The target is the DUF5753 domain-containing protein from Micromonosporaceae, and the binder is a nanobody.

Target sequence: MDRHADAARLRLDPHPSRTTVLDGAWWPHSTDAATELPALVKALSDLRGEITHVLLNPAEWDLPHPPRAAAGRSVARLGWYTSQPAGLVTVMSDFGRDRFDLLVVPPGASQGSADAALTAAADGGDERRAPELLAGIERAG

Starting nanobody, with both chains numbered sequentially as shown: QVQLVESGGGLVQAGGSLRLSCAASGSIASYMQTGWYRQAPGKQRELVAAIINGFPPYYADSVKGRFTLSRDNAKNTVYLQMNSLKPEDTAVYYCNVSSRRGYWGQGTQVTVSS

A model of the two together, with the target as the first chain:
Amino acid sequence: MDRHADAARLRLDPHPSRTTVLDGAWWPHSTDAATELPALVKALSDLRGEITHVLLNPAEWDLPHPPRAAAGRSVARLGWYTSQPAGLVTVMSDFGRDRFDLLVVPPGASQGSADAALTAAADGGDERRAPELLAGIERAG
Amino acid sequence: QVQLVESGGGLVQAGGSLRLSCAASGSIASYMQTGWYRQAPGKQRELVAAIINGFPPYYADSVKGRFTLSRDNAKNTVYLQMNSLKPEDTAVYYCNVSSRRGYWGQGTQVTVSS
């Protein structure tokens, strides 16, 4: 039995600045939103307070696309928009007062590519946008 | 940075209406949340209404159906139309915008008499 196999693989920029483009990266285990988003919400709620809203690009996730993700007592509303940049998830706490943008590393990325992407997205000095980082991961793969 | 200035508060009889305005010194369209909070004497500041980009507007249960939030991005102004006002709505109302960093106005007093 492995009770921690689904732990979120998440890396956050510890010192975000006014010019920060990404606040970190998340490497889900699958493209199953109903499984993966509650894990993200739990991990971020423990670190950043109650997560209330998440914006996602539906093209990157298997159907069905749930309207909410619940983790313990936290319930986040999910917004699914094709206009969300590829490889980007926008997470909000306190009804949008606190926002952070995360690169979504594809579940099938190699360990080396995923580690590089997590490091780059959590580096406050790296100003690349999520679609650019995602394209680099996919080319390396 | 953005500076926010609220206006439109005042004294009104119960059942009346007021329209609050919040003028911003710069663009507000890019902020993830734009909203109004209020604080009554002896109480904590509470969220009244917010535009949350990508979602329908949020309203506190106590104001649903009576208050309407709107934003005019060309004028960098946020409005709160308050109808059917009750004495319980008496408070200082604060405008807020936020994304990674939040900015507040100085507040405008609303007083609803019986």

Every structure and binding effect described here is a model's prediction, not an experimental finding.

What happens with Asn53Tyr + Arg100Ile? Asn53, in the binding loop CDR2, makes only marginal contact with target Leu55. Arg100, in CDR3, forms a salt bridge with target Asp23 and Asp101, and its side chain hydrogen-bonds to the backbone of target Val21.

Prediction: far worse. The model no longer settles on a confident placement, so there are no new contacts to read. A likely reason is that isoleucine has no charge to offer the two aspartates, though the trial can't separate the two changes. The template stays as it was.

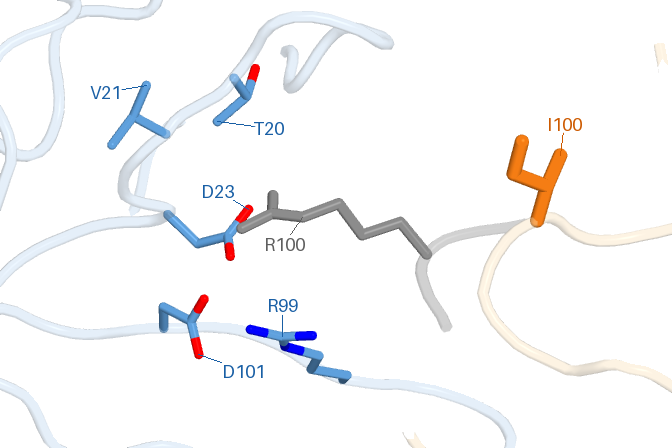
Close-up of Arg100Ile laid onto the earlier design's pose, with the old side chain in gray, the new one in orange and target residues including Asp23, Arg99 and Asp101 in blue. Each close-up shows one of several predicted models, with close polar atoms joined by dashes; the text counts only contacts that most of the models share.

Can the binder take Phe55Val + Arg100Asn? Phe55, in CDR2, packs against target His53, Leu55, Arg77, Leu78, Gly79 and Met92. Arg100 is again the partner of target Asp23 and Asp101.

Prediction: this pair ranks far worse, again without a trustworthy pose. Valine is greasy but much smaller than phenylalanine, and asparagine is neutral, so both sites plausibly lose something. Neither change is kept.

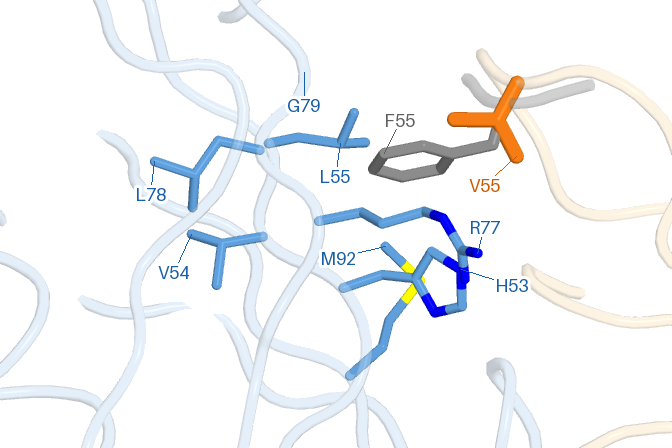
Close-up of Phe55Val laid onto the earlier design's pose, with target His53, Leu55, Arg77, Leu78 and Met92 among the residues drawn.

How does Ile52Lys + Ser98Leu fare? Ile52 sits in CDR2 and packs on target His53 and Phe95. Ser98, in CDR3, rests on target Arg97 and hydrogen-bonds to its backbone.

Prediction: the result is far worse, and the binder's placement becomes uncertain. Lysine probably suits the spot beside target Phe95 poorly because it brings a charge where a greasy side chain had been. How much Leu98 contributes is unknown. The template is unchanged.

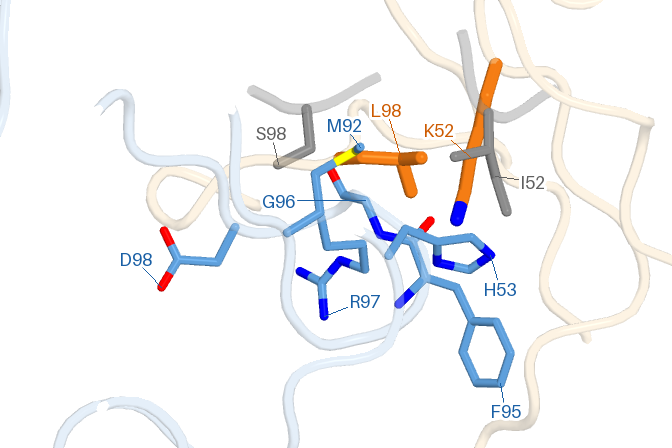
Close-up of Ile52Lys and Ser98Leu laid onto the earlier design's pose, with target His53, Phe95 and Arg97 among the residues drawn.

What about two neighbors in CDR3, Ser99Asn + Arg100Ser? Ser99 shares a backbone-to-backbone hydrogen bond with target Arg99, while Arg100 holds its salt bridge with target Asp23 and Asp101.

Prediction: a large loss, with no reliable pose. Serine is short and uncharged, so the missing salt bridge is the likelier culprit, but Asn99 can't be cleared on this evidence. Both changes are dropped.

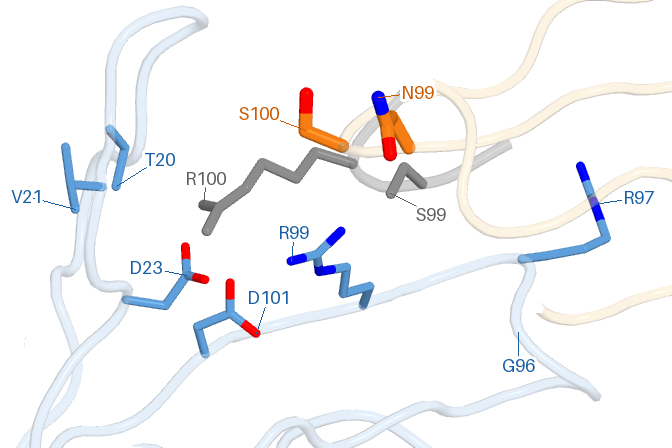
Close-up of Ser99Asn and Arg100Ser laid onto the earlier design's pose, with target Asp23, Arg99 and Asp101 among the residues drawn.

Would Gln33Lys + Arg100Tyr work? Gln33, in CDR1, packs on target Gly96 and Arg97. Arg100 has the same acidic partners as before.

Prediction: far worse once more, and the modelled complex loses its confident arrangement. Tyrosine is large but neutral, so size alone probably can't replace arginine's charge. Lys33 may add to the trouble by placing a positive charge near target Arg97. The template carries on unaltered.

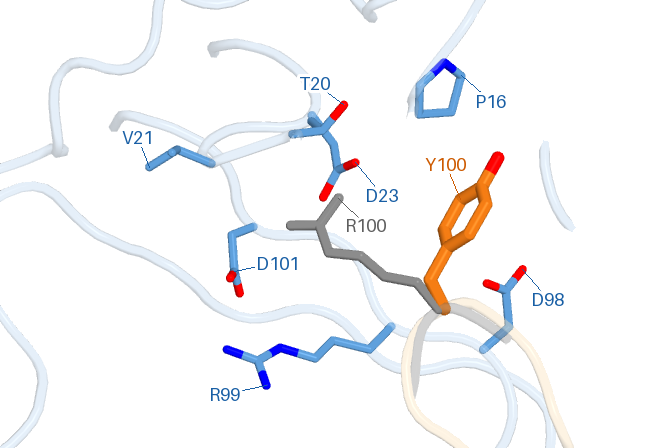
Close-up of Arg100Tyr laid onto the earlier design's pose, with target Val21, Asp23, Arg99 and Asp101 among the residues drawn.

What does Ser98Ala + Gly102Glu do? Ser98 packs on target Arg97 and hydrogen-bonds to its backbone. Gly102, also in CDR3, has no steady contact with the target.

Prediction: better. Ala98 still packs on target Arg97 but gives up the hydrogen bond, while Glu102 forms a salt bridge with that same arginine. Ile52 now also reaches target Met92, which Phe55 no longer touches. The new pairing of opposite charges is a plausible source of the gain, though the changes were made together. Both are carried into a new template.

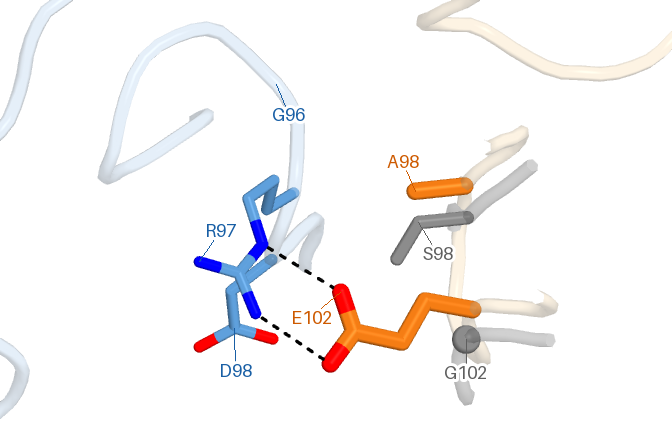
Close-up of Ser98Ala and Gly102Glu, with target Gly96, Arg97 and Asp98.

Next, is there room for Tyr58Leu + Asn96Glu? Tyr58, in CDR2, packs on target Phe95. Asn96, at the start of CDR3, only grazes target Arg97.

Prediction: the design drops to far worse, and its pose is no longer dependable. Leucine is greasy but lacks the aromatic ring that tyrosine sets against target Phe95, which may matter here. The part played by Glu96 stays open. The template keeps Tyr58 and Asn96.

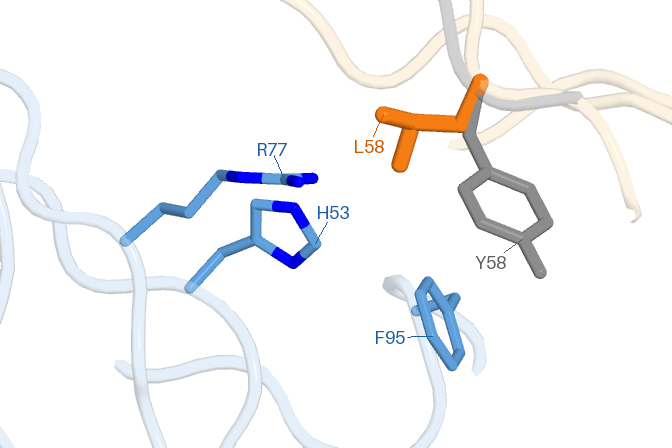
Close-up of Tyr58Leu laid onto the earlier design's pose, with target His53, Arg77 and Phe95.

How do two added valines, Ile52Val + Gly54Val, behave in CDR2? Ile52 packs on target His53, Met92 and Phe95. Gly54 uses its backbone to hydrogen-bond to target Tyr81.

Prediction: worse, though the pose holds. Val52 keeps all three of its predecessor's contacts. Val54 packs on target Tyr81 but no longer makes the backbone hydrogen bond, and Arg100 loses its bond to the backbone of target Val21. Those lost polar contacts probably outweigh the added packing. The template remains in place.

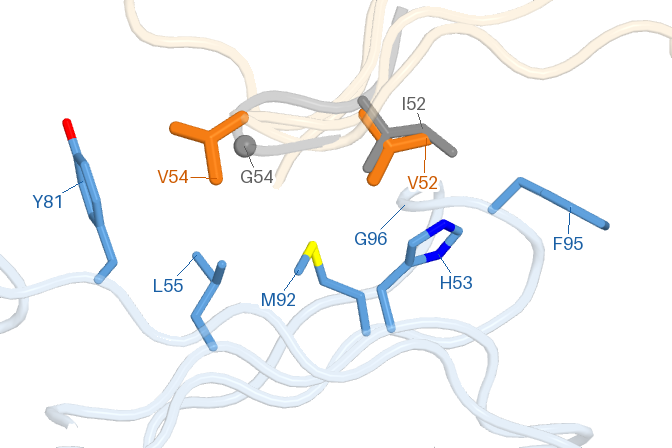
Close-up of Ile52Val and Gly54Val, with target His53, Tyr81, Met92 and Phe95 among the residues drawn.

What if the changes are modest ones, Met32Leu + Arg101Lys? Met32, in CDR1, packs on target Met92 and Arg99. Arg101, in CDR3, lies against target Arg18 even though both are positively charged.

Prediction: far worse. Leu32 touches the same two target residues, Lys101 has no steady contact, and Arg100 gains a hydrogen bond to the backbone of target Thr20. These contacts don't explain so large a drop. Neither change is retained.

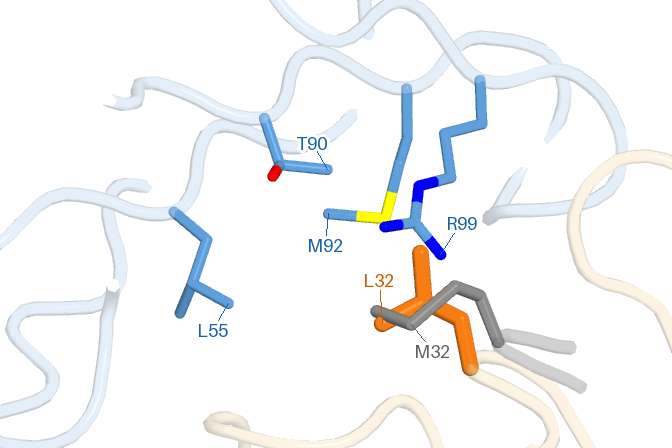
Close-up of Met32Leu, with target Leu55, Thr90, Met92 and Arg99.

And Met32Ile + Ser99Asn? Met32 is still packed on target Met92 and Arg99, and Ser99 still hydrogen-bonds to target Arg99.

Prediction: this version ranks better and becomes the template. Ile32 and Asn99 keep the contacts of the residues they replace, so the contact pattern doesn't reveal where the gain comes from. It does show that Asn99 is tolerated when Arg100 is present.

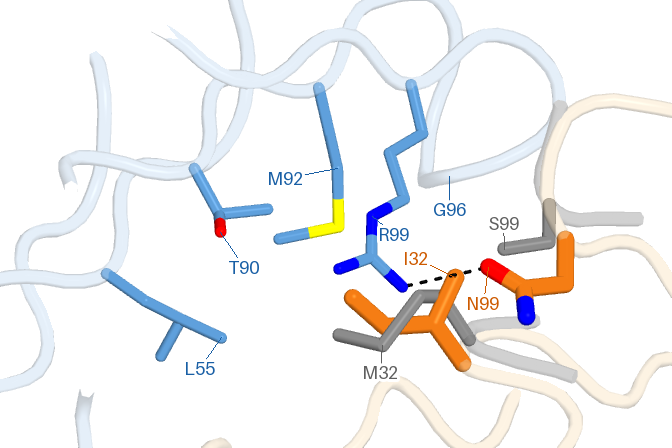
Close-up of Met32Ile and Ser99Asn, with target Met92 and Arg99 among the residues drawn.

Can greasy side chains be swapped for one another, as in Ile52Leu + Phe55Ile? Ile52 covers target His53, Met92 and Phe95. Phe55 packs on target His53, Leu55, Arg77, Leu78 and Gly79.

Prediction: far worse, with no settled pose. Both replacements are still greasy, so greasiness alone seems not to be enough. Ile55 lacks the aromatic ring of phenylalanine, a likely part of the problem. The template stands.

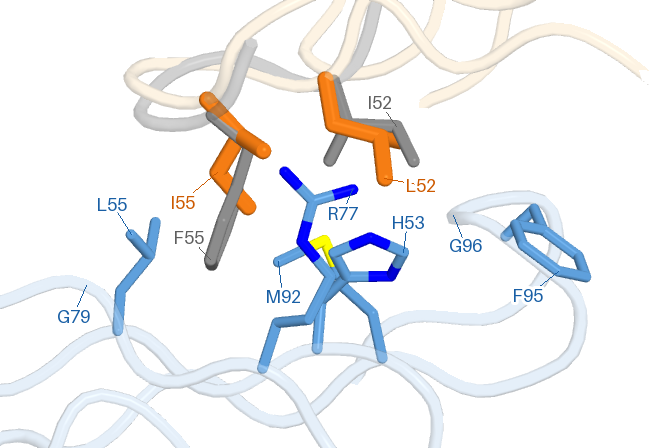
Close-up of Ile52Leu and Phe55Ile laid onto the earlier design's pose, with target His53, Leu55, Arg77 and Phe95 among the residues drawn.

What follows from Ala29Ser + Arg101Gly? Ala29, in CDR1, has no steady target contact. Neither does Arg101 in the current template, although it began close to target Arg18.

Prediction: better again. Ser29 still touches nothing, Gly101 just brushes target Arg18, and the neighboring Tyr103 gains a hydrogen bond to that arginine. Removing a positive charge near target Arg18 may help, though Ser29 came along with it. Both changes join the template.

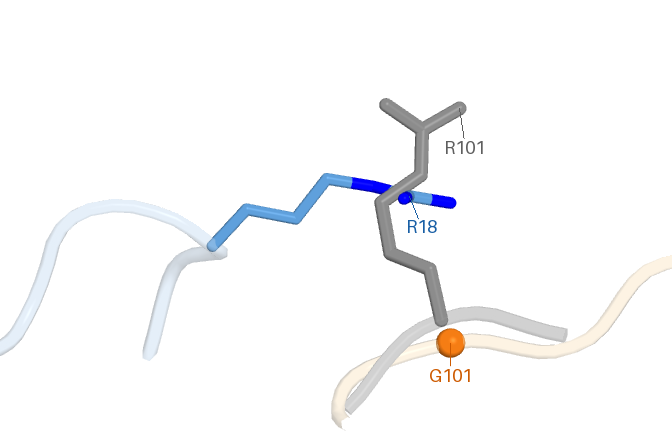
Close-up of Arg101Gly, with target Arg18.

Does the design still need its acid at position 102? The trial is Thr34Val + Glu102Gly. Thr34, at the end of CDR1, has no steady target contact, while Glu102 forms the salt bridge with target Arg97.

Prediction: worse. Val34 remains out of contact, and Gly102 offers only a backbone hydrogen bond to target Arg18. Losing the salt bridge is the likeliest reason, which agrees with the gain seen when Glu102 arrived. The template keeps Glu102.

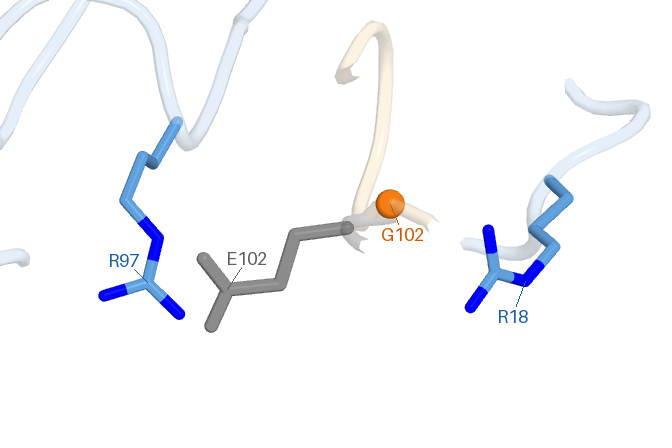
Close-up of Glu102Gly, with target Arg18 and Arg97.

How about Phe55Gln + Arg100His? Phe55 fills its patch around target Leu55 and Leu78. Arg100 bridges to target Asp23 and Asp101, despite sitting near the like-charged target Arg99.

Prediction: a severe loss, leaving no pose to rely on. Glutamine is polar where phenylalanine was greasy, and histidine usually carries less positive charge than arginine, so either could be to blame. The template is kept.

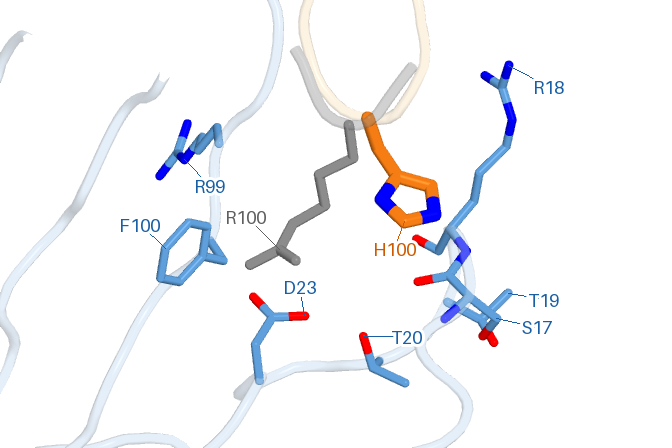
Close-up of Arg100His laid onto the earlier design's pose, with target Arg18, Asp23 and Arg99 among the residues drawn.

Could an acid serve at position 55, in Phe55Glu + Glu102Asp? Phe55 has the same greasy surroundings, with target Arg77 nearby. Glu102 pairs with target Arg97.

Prediction: far worse, and the placement is unclear. Even with target Arg77 close by, a charged side chain probably fits badly among target Leu55 and Leu78. Asp102 keeps the charge on a shorter side chain, and its own effect can't be told. Neither is adopted.

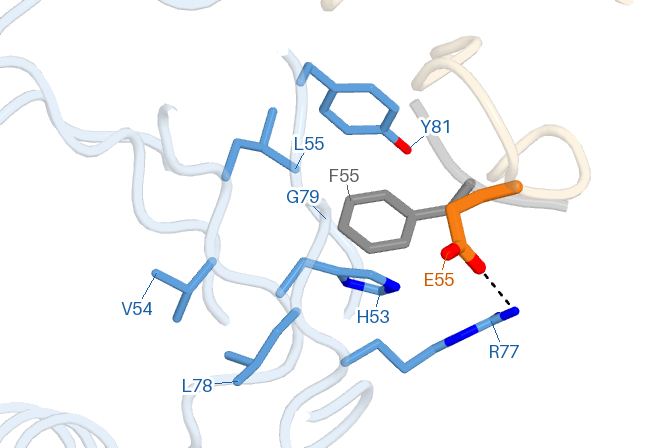
Close-up of Phe55Glu, with target His53, Leu55, Arg77 and Leu78 among the residues drawn.

What if position 55 becomes small, with Phe55Ser + Tyr103Val? Phe55 packs as before, and Tyr103, in CDR3, hydrogen-bonds to target Arg18.

Prediction: the ranking falls far below the template, with no confident interface. Serine is both small and polar, a poor stand-in for a large aromatic ring, while valine can't make a side-chain hydrogen bond. The trial doesn't divide the blame. The template is untouched.

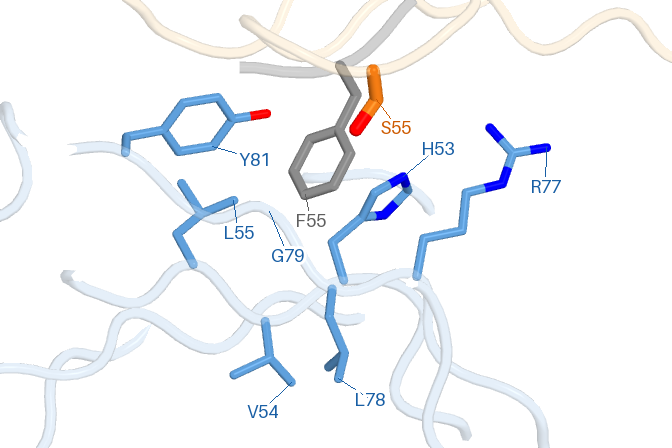
Close-up of Phe55Ser, with target His53, Leu55, Arg77 and Leu78 among the residues drawn.

Does a long, basic side chain do any better, in Asn53Thr + Phe55Arg? Asn53 barely meets target Leu55, whereas Phe55 packs across target His53, Leu55, Arg77, Leu78 and Gly79.

Prediction: far worse, without a usable pose. Arginine has length but brings a positive charge to a greasy patch that already includes target Arg77. Thr53 may or may not matter. The template is retained.

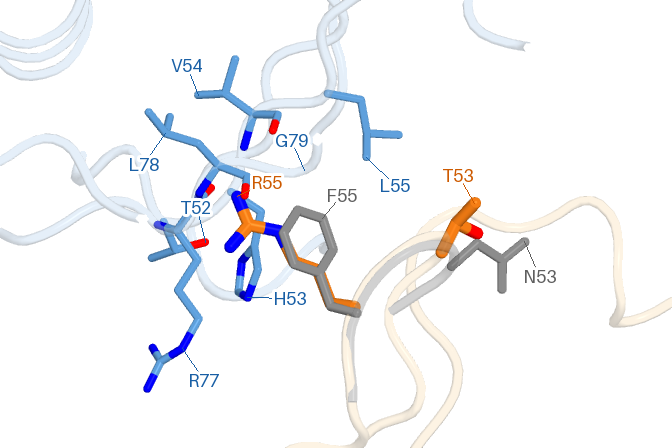
Close-up of Asn53Thr and Phe55Arg laid onto the earlier design's pose, with target His53, Leu55, Arg77 and Leu78 among the residues drawn.

The overall best is therefore the template with Ala29Ser, Met32Ile, Ser98Ala, Ser99Asn, Arg101Gly and Gly102Glu, predicted to be far better than the start.

Best design: QVQLVESGGGLVQAGGSLRLSCAASGSISSYIQTGWYRQAPGKQRELVAAIINGFPPYYADSVKGRFTLSRDNAKNTVYLQMNSLKPEDTAVYYCNVANRGEYWGQGTQVTVSS

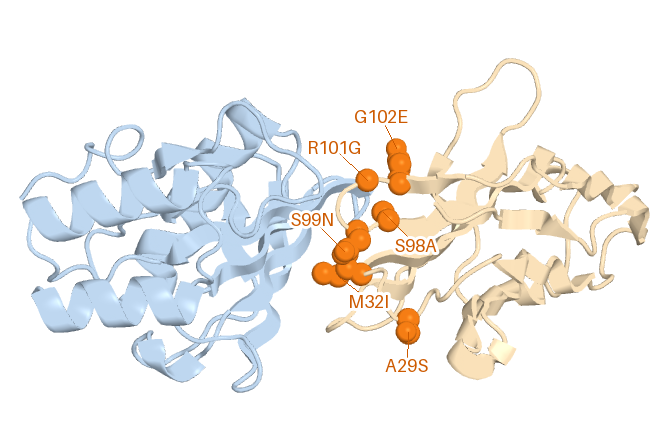
The whole complex, with the target in pale blue, the binder in pale orange and the side chains that differ from the start as orange spheres.

What does this target want from a binder? The predictions favor a large aromatic side chain at position 55, set among target His53, Leu55, Arg77, Leu78 and Gly79. Smaller, polar and charged replacements all rank far worse, though each came with a second change. They also favor arginine at 100, facing target Asp23 and Asp101. Five uncharged or weakly charged substitutes fail there, again always in pairs.

Around target Phe95, the predictions favor keeping Ile52 and Tyr58, and leaving Gly54 free to use its backbone with target Tyr81. Near target Arg97, they favor an acid at 102 and a small residue at 98, and they give reason to avoid adding positive charge at 33. At 101, glycine appears preferable to a basic residue beside target Arg18, leaving Tyr103 to hydrogen-bond there. Ile32 and Asn99 belong to the best design, but their contacts don't show why, so that lesson is the least certain.